Designing a nanobody against a DUF1499 domain-containing protein

The target is a DUF1499 domain-containing protein from Rhodohalobacter sp.

Target sequence: MAVYFPLQGSQTSDIPSNPQMHPDIEECPDSPNCIVVSKRFETEADQLYEFLEKAIADLNPHESEADLSELKIKSVFKIPLFGFKDDVLAIVEADGANSVVHIKSSSRVGYSDLGVNRRRVKKIFRKLESYLIVLNNSD

Starting nanobody, numbered sequentially along the chain: QVQLQESGGGLVQAGGSLRLSCAVSGITFSRSMLYWYRQAPGKQRELVAIIFISGRTVYADSAKGRFTISRDNTKNTVYLQMDNLKPEDTAVYYCNATGSARQYWGQGTQVTVSS

A model of the two together, with the target as the first chain:
Amino acid sequence: MAVYFPLQGSQTSDIPSNPQMHPDIEECPDSPNCIVVSKRFETEADQLYEFLEKAIADLNPHESEADLSELKIKSVFKIPLFGFKDDVLAIVEADGANSVVHIKSSSRVGYSDLGVNRRRVKKIFRKLESYLIVLNNSD
Amino acid sequence: QVQLQESGGGLVQAGGSLRLSCAVSGITFSRSMLYWYRQAPGKQRELVAIIFISGRTVYADSAKGRFTISRDNTKNTVYLQMDNLKPEDTAVYYCNATGSARQYWGQGTQVTVSS
Repeated sequence: MAVYFPLQGSQTSDIPSNPQMHPDIEECPDSPNCIVVSKRFETEADQLYEFLEKAIADLNPHESEADLSELKIKSVFKIPLFGFKDDVLAIVEADGANSVVHIKSSSRVGYSDLGVNRRRVKKIFRKLESYLIVLNNSD
Repeated sequence: QVQLQESGGGLVQAGGSLRLSCAVSGITFSRSMLYWYRQAPGKQRELVAIIFISGRTVYADSAKGRFTISRDNTKNTVYLQMDNLKPEDTAVYYCNATGSARQYWGQGTQVTVSS
């Protein structure tokens, strides 16, 4: 399945340096197969959360659950080779009229993930940003 | 078992109207974001309209002013009212429901607009 958007250039290469302030997200161990990224958006939290749900859904997680009251999504991705599993925890935090997205992606086993978790997080943000472009063009 | 069943497609003359329906079961409909997509022959599937959990709506440029997405949470059904149809609206139309970061697709319904 493909979602068509006008080409605006890539925005997914920028990983912001927002503080990791959310108490429900543990810091990554010193291991390449774990990443935590936070990024601020000038969009209200409820709206951002709905697009974040869609962005993650587009990647077809193996398992997923969400808590709308906490704006939290927990997903499991299954790696095709050997059936390894990666965990994604995504949380949207309100910041006045704006919001912050926190995403942790980590492998359950092993040390090296060949960049899979980093690429997954970049893809989630790219899809999220693409949906936000559609929203802005509608107003 | 999650099921999405589209209906209301068919053949219509240009300038006419159709109302598509998508009945959804097996998920919490009121906590799902609903989408209509379409795919014309030889083209990629494209977004047509979104209705959010809040009821807010968003439309692709090709649909603005002619199409209206709506939802009825008591019937677990999302609708697409299509007015002033044009031959270029000919496509298979798909509904999509997304909730808990999982998404589900209907089988699609054919809309054919003759000149």

All structures and binding outcomes here are computed, and none has been measured.

1. The first swap is R102L, in the binder's CDR3, where the arginine rests against the target's S64. What happens to binding in this mutant? It is predicted to go up, so R102L enters the running best. Leucine keeps the S64 contact, while the binder's V58 and A101 gain contacts with the target's V134 and E53, respectively. A compact, uncharged side chain may settle here more easily than a long, charged one.

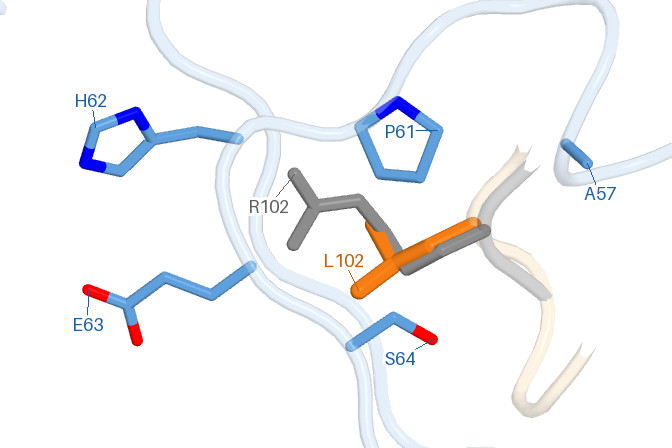
R102L near the target's P61, E63 and S64, with the old side chain gray, the new one orange and target residues blue. Each close-up shows one of several predicted models, with close polar atoms joined by dashes; the text goes by what most predictions agree on, which may be fewer bonds.

2. T98V replaces a CDR3 threonine lying against the target's K54. Does the mutant lose or gain affinity relative to the running best? It gains predicted affinity, and the swap is kept. Valine touches both E53 and K54 on this target helix, and trading a hydroxyl for a methyl probably suits their hydrocarbon stems. The binder's N96 gains a hydrogen bond to K54, and its Q103 exchanges one with the target's N60 for one with D58.

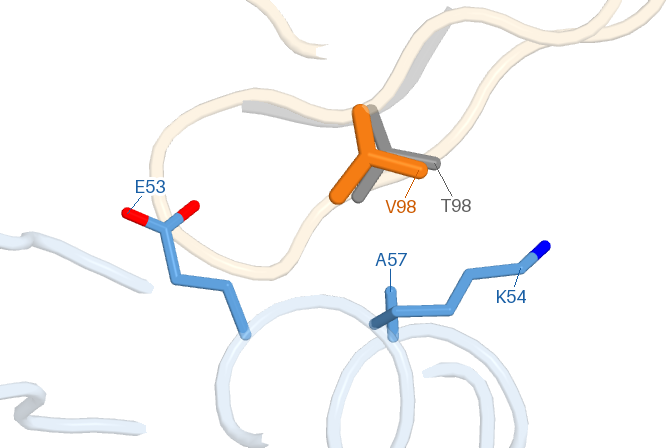
T98V beside the target's E53, K54 and A57.

3. In CDR2, F52L replaces a ring that leans on the target's E50 and F51. What would you predict for complex formation? It is predicted to be favoured, and F52L joins the running best. Leucine touches the same residues, so the contacts do not explain the gain, though a smaller hydrophobic group may fit more comfortably.

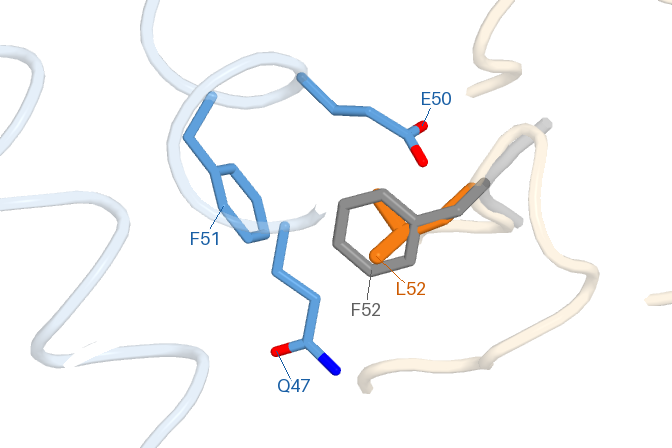
F52L beside the target's Q47, E50 and F51.

4. V58A trims a CDR2 valine that meets the target's V134, L135 and S138. What follows for target engagement? The prediction is about the same engagement, so valine stays. Alanine still reaches V134 and L135, but both it and the binder's K64 lose touch with S138. A small nonpolar group seems sufficient here.

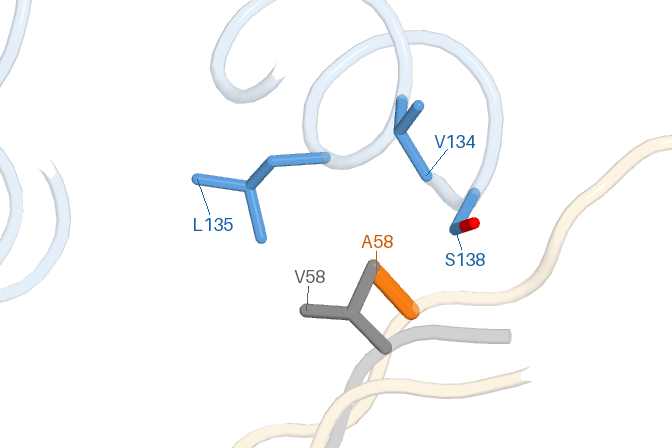
V58A with the target's V134, L135 and S138.

5. Next comes R56K/V58Y/Q103K. The binder's R56 hydrogen-bonds to the target's Q47, V58 covers the patch around L135, and Q103 hydrogen-bonds to K54, D58 and the A57 backbone. What happens to binding? It is predicted to fall sharply, and the mutant is dropped. K56 only grazes the target, Y58 bonds to Q47 and lies against F51 and L135, and K103 loses the glutamine's hydrogen bonds. Those losses or the tyrosine's bulk could be responsible, but the swaps cannot be separated.

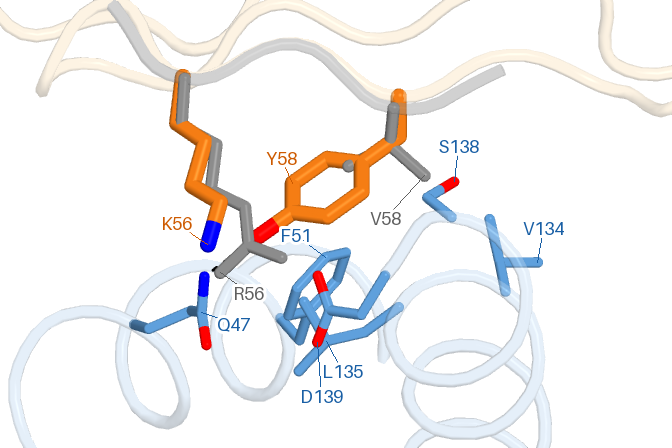
V58Y and R56K among the target's Q47, F51, V134, L135, S138 and D139.

6. S100N alters a CDR3 serine that touches the target's E65 and hydrogen-bonds through its own backbone to E53 and S64. Is affinity lost or gained? Neither, in the prediction, and serine stays. Asparagine keeps these contacts and adds a hydrogen bond to the target's A66 backbone, which perhaps only repays the cost of shedding water.

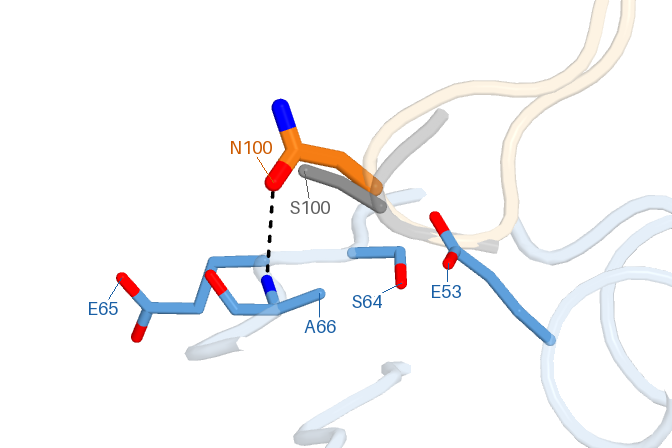
S100N with the target's E53, S64, E65 and A66.

7. G99Y puts a ring on a CDR3 glycine that only brushes the target's E53. How does complex formation respond? It is predicted to be essentially unaffected, so glycine remains. The binder's L102 picks up the target's P61, but the tyrosine itself hardly reaches E53, suggesting that it points away from the interface.

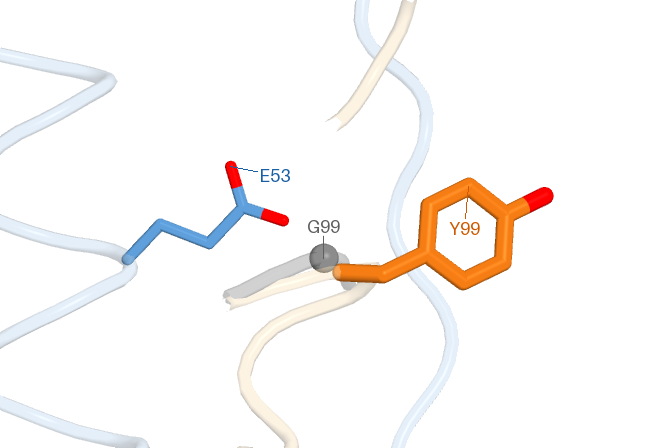
G99Y near the target's E53.

8. S100A removes the hydroxyl from the binder serine that sits by the target's E53, S64 and E65. What is the consequence for engagement? No real change is expected, and the swap is not kept. Alanine preserves the backbone hydrogen bonds and the E65 contact, so the main chain probably does the work.

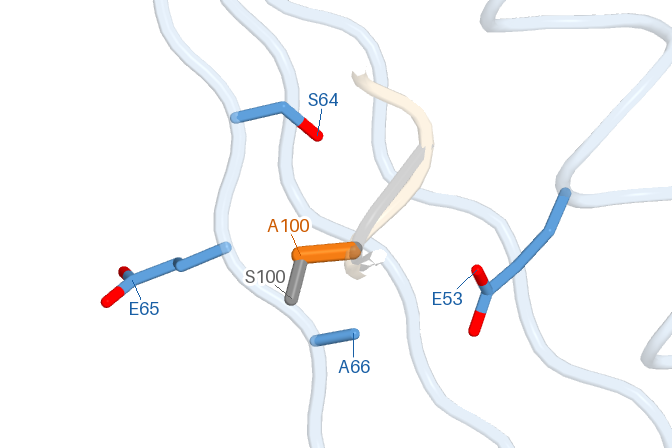
S100A with the target's E53, S64, E65 and A66.

9. L52W/I53V/A101S changes CDR2 and CDR3 together. The binder's L52 touches the target's E50 and F51, its I53 makes a backbone hydrogen bond to E50, and its A101 makes one to E53 while nestling against I56. What happens to binding? Predicted binding drops steeply, and the mutant is discarded. W52 reaches the target's L135, and S101 bonds to the E53 backbone, but V53 loses the bond to E50 and the binder's R56 lets go of Q47. Tryptophan may crowd CDR2, or serine may suit the nonpolar I56 poorly, but neither is tested alone.

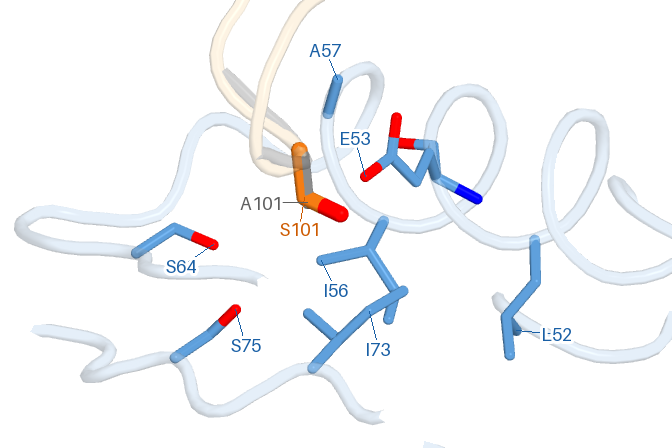
A101S among the target's L52, E53, I56, A57, S64, I73 and S75.

10. In M33N/R56V/Q103D, the binder's CDR1 methionine lies against the target's E50, the arginine bonds to Q47, and the glutamine bonds to K54, A57 and D58. Does affinity rise or fall? A large loss is predicted, so none is kept. N33 scarcely meets E50, V56 has no lasting contact, and the binder's I53 loses its bond to E50. D103 forms a salt bridge with K54 but sits near the target's D58, and that repulsion may contribute.

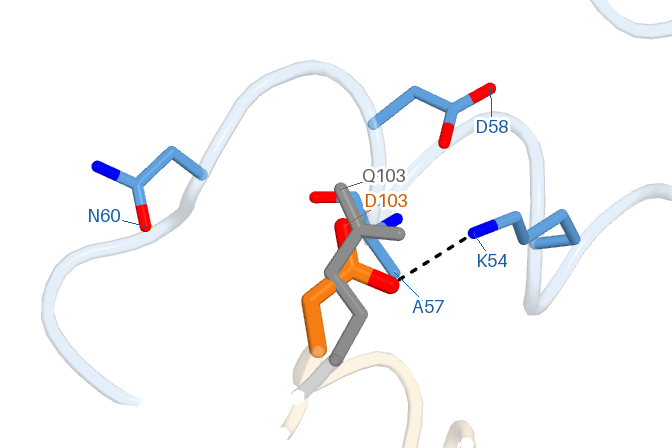
Q103D beside the target's K54, A57, D58 and N60.

11. T57N/V98I/G99S combines swaps at the binder's T57 and G99, which skim the target's S138 and E53, with one at V98, which lies on E53 and K54. What would you expect for complex formation? It is predicted to be disfavoured, and the running best stands. N57 and S99 remain marginal, while I98 extends to the target's A57. The contacts show no clear cause, though extra bulk or the loss of glycine's flexibility could strain CDR3.

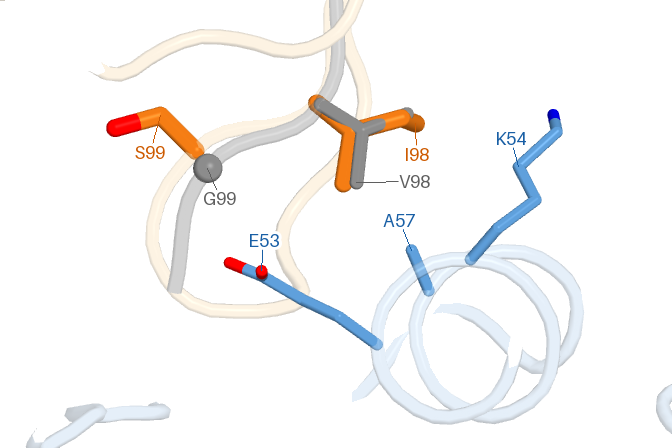
V98I and G99S beside the target's E53, K54 and A57.

12. V58Q puts an amide where the binder's valine meets the target's V134, L135 and S138. What does this do to engagement? Weaker engagement is predicted, so valine stays. Glutamine keeps those contacts and hydrogen-bonds to the backbone of V134 and L135, while the binder's L47 loses V134. Since alanine was tolerated, this largely hydrophobic patch seems to prefer something small and nonpolar.

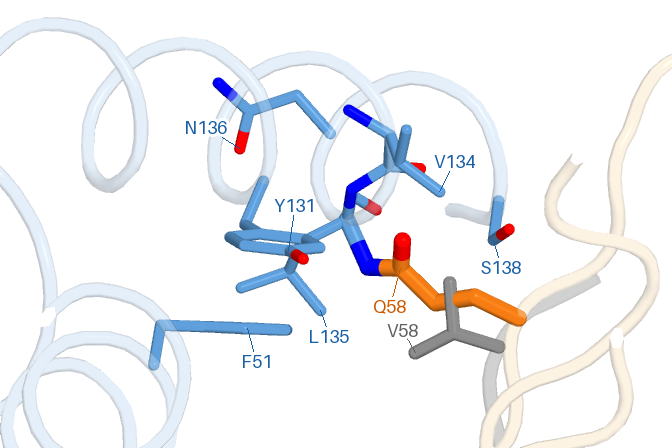
V58Q among the target's F51, Y131, V134, L135 and S138.

13. Now consider M33S/L34F/R56K. The binder's M33 touches the target's E50, L34 makes no lasting target contact, and R56 bonds to Q47. What happens to binding? It is predicted to go up, and all three swaps enter the running best. S33 and K56 only graze the target, and F34 stays clear of it, so contacts do not explain the gain. Better packing within the nanobody is one possibility. R56K also appeared in mutant 5, which shows how little a combined result says about one swap.

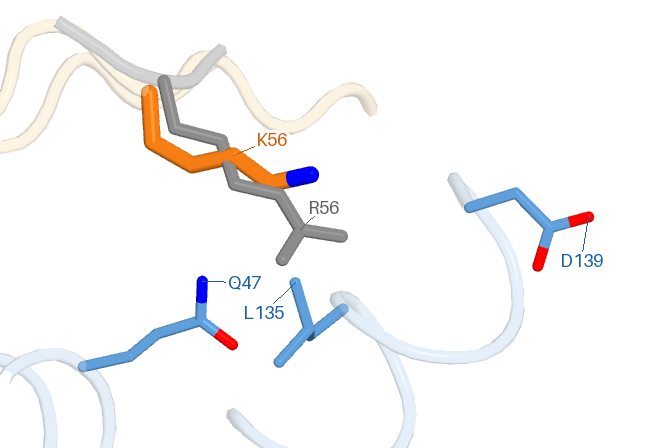
R56K near the target's Q47, L135 and D139.

14. Q103S shortens a binder glutamine that now hydrogen-bonds to the target's K54 and the backbone of A57. Is affinity lost or gained? Predicted affinity holds about level, and glutamine stays. Serine loses those bonds but still touches A57, which the binder's V98 now reaches too. The bonds appear dispensable, so their loss alone is unlikely to explain mutants 5 and 10.

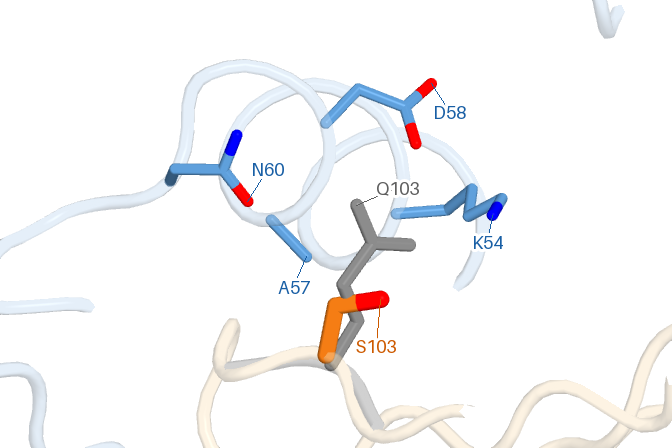
Q103S beside the target's K54, A57, D58 and N60.

15. K56Q replaces a CDR2 lysine in only glancing contact with the target's Q47, L135 and D139. How does complex formation fare? It is predicted to be about the same, and lysine remains. Glutamine restores a hydrogen bond to Q47, but this bond probably contributes little.

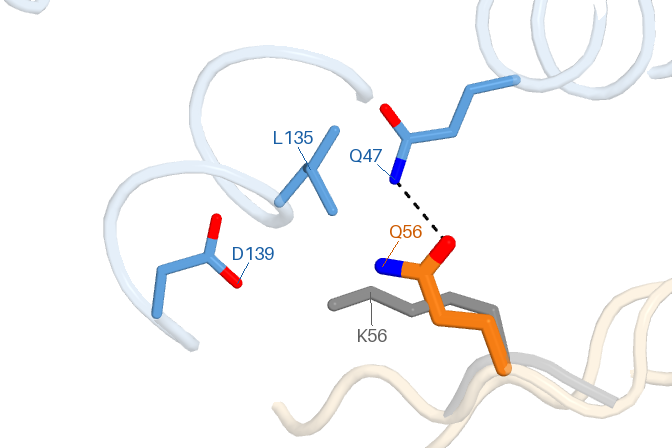
K56Q near the target's Q47, L135 and D139.

16. S100A returns on the updated running best, where the binder's serine still meets the target's E53, S64 and E65. What follows for engagement? The prediction is essentially unchanged, and serine stays. Alanine retains the same contacts, again pointing to the backbone as what matters.

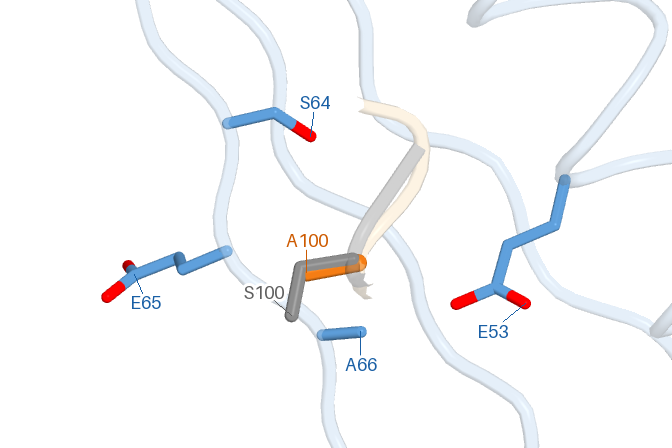
S100A with the target's E53, S64, E65 and A66.

17. Y35D/N96G/L102V changes the binder's Y35, which lies against the target's K54, N96, which hydrogen-bonds to that lysine, and L102, which touches S64. What happens to binding? It is predicted to fall a long way, and the mutant is set aside. D35 gains a salt bridge with K54, but G96 loses contact, V102 hardly reaches the target, and the binder's Q103 loses its bond to the A57 backbone. A charge pair may be poor compensation for the lost packing, although no swap is isolated.

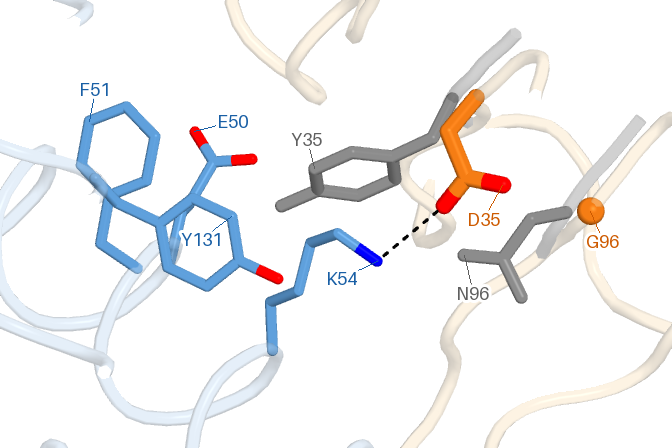
Y35D and N96G with the target's E50, F51, K54 and Y131.

18. R31K swaps a CDR1 arginine that just brushes the target's L68. Does the mutant lose or gain affinity? Neither is predicted, so arginine stays. Lysine sits more fully against L68, apparently too peripheral a contact to matter.

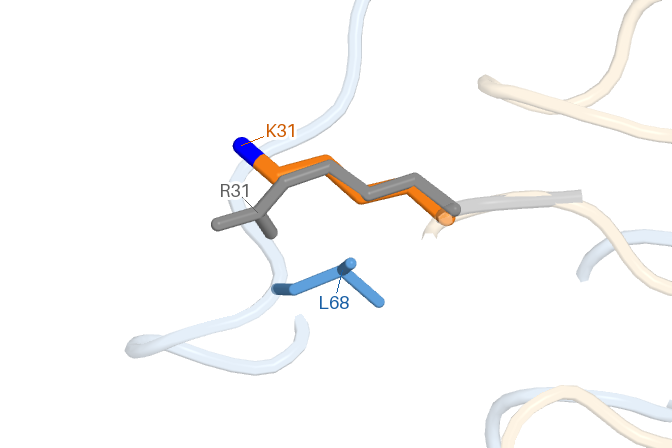
R31K near the target's L68.

The best design overall is mutant 13, carrying M33S/L34F/F52L/R56K/T98V/R102L. It is predicted to bind far better than the starting nanobody, and its interface is modelled with confidence.

Final sequence: QVQLQESGGGLVQAGGSLRLSCAVSGITFSRSSFYWYRQAPGKQRELVAIILISGKTVYADSAKGRFTISRDNTKNTVYLQMDNLKPEDTAVYYCNAVGSALQYWGQGTQVTVSS

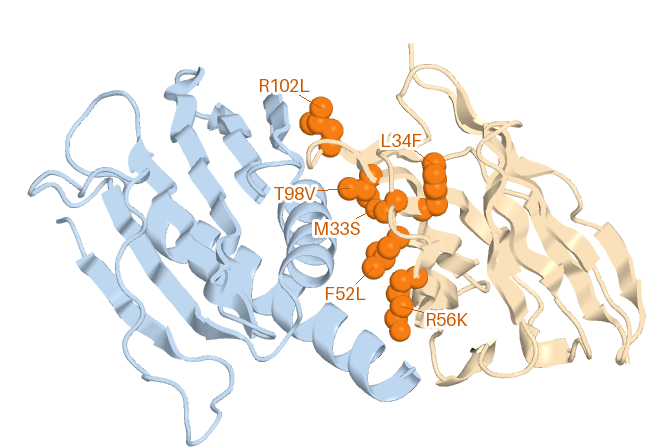
The final complex, with the target pale blue, the binder pale orange and side chains that differ from the start as orange spheres.

The predictions favor modest hydrophobic side chains along the target's helix from E50 to A57 and beside S64. On the binder, that means leucine at 52, valine at 98 and leucine at 102, each an improvement on its own. Binder position 58 does best with a small nonpolar residue facing the target's V134 and L135.

The favored design also surrounds the target's K54 with the binder's uncharged Y35, Y37, N96 and Q103, though serine can stand in at 103. Backbone hydrogen bonds tie the binder's I53 and S54 to the target's E50, and its S100 and A101 to E53. Binder positions 31, 56, 99 and 100 tolerate some variation.

The predictions argue against glutamine at binder position 58 and, less certainly because the swaps came in groups, against large rings at 52 or 58 and aspartates aimed at the target's K54. An added hydrogen bond or salt bridge does not by itself promise better predicted binding.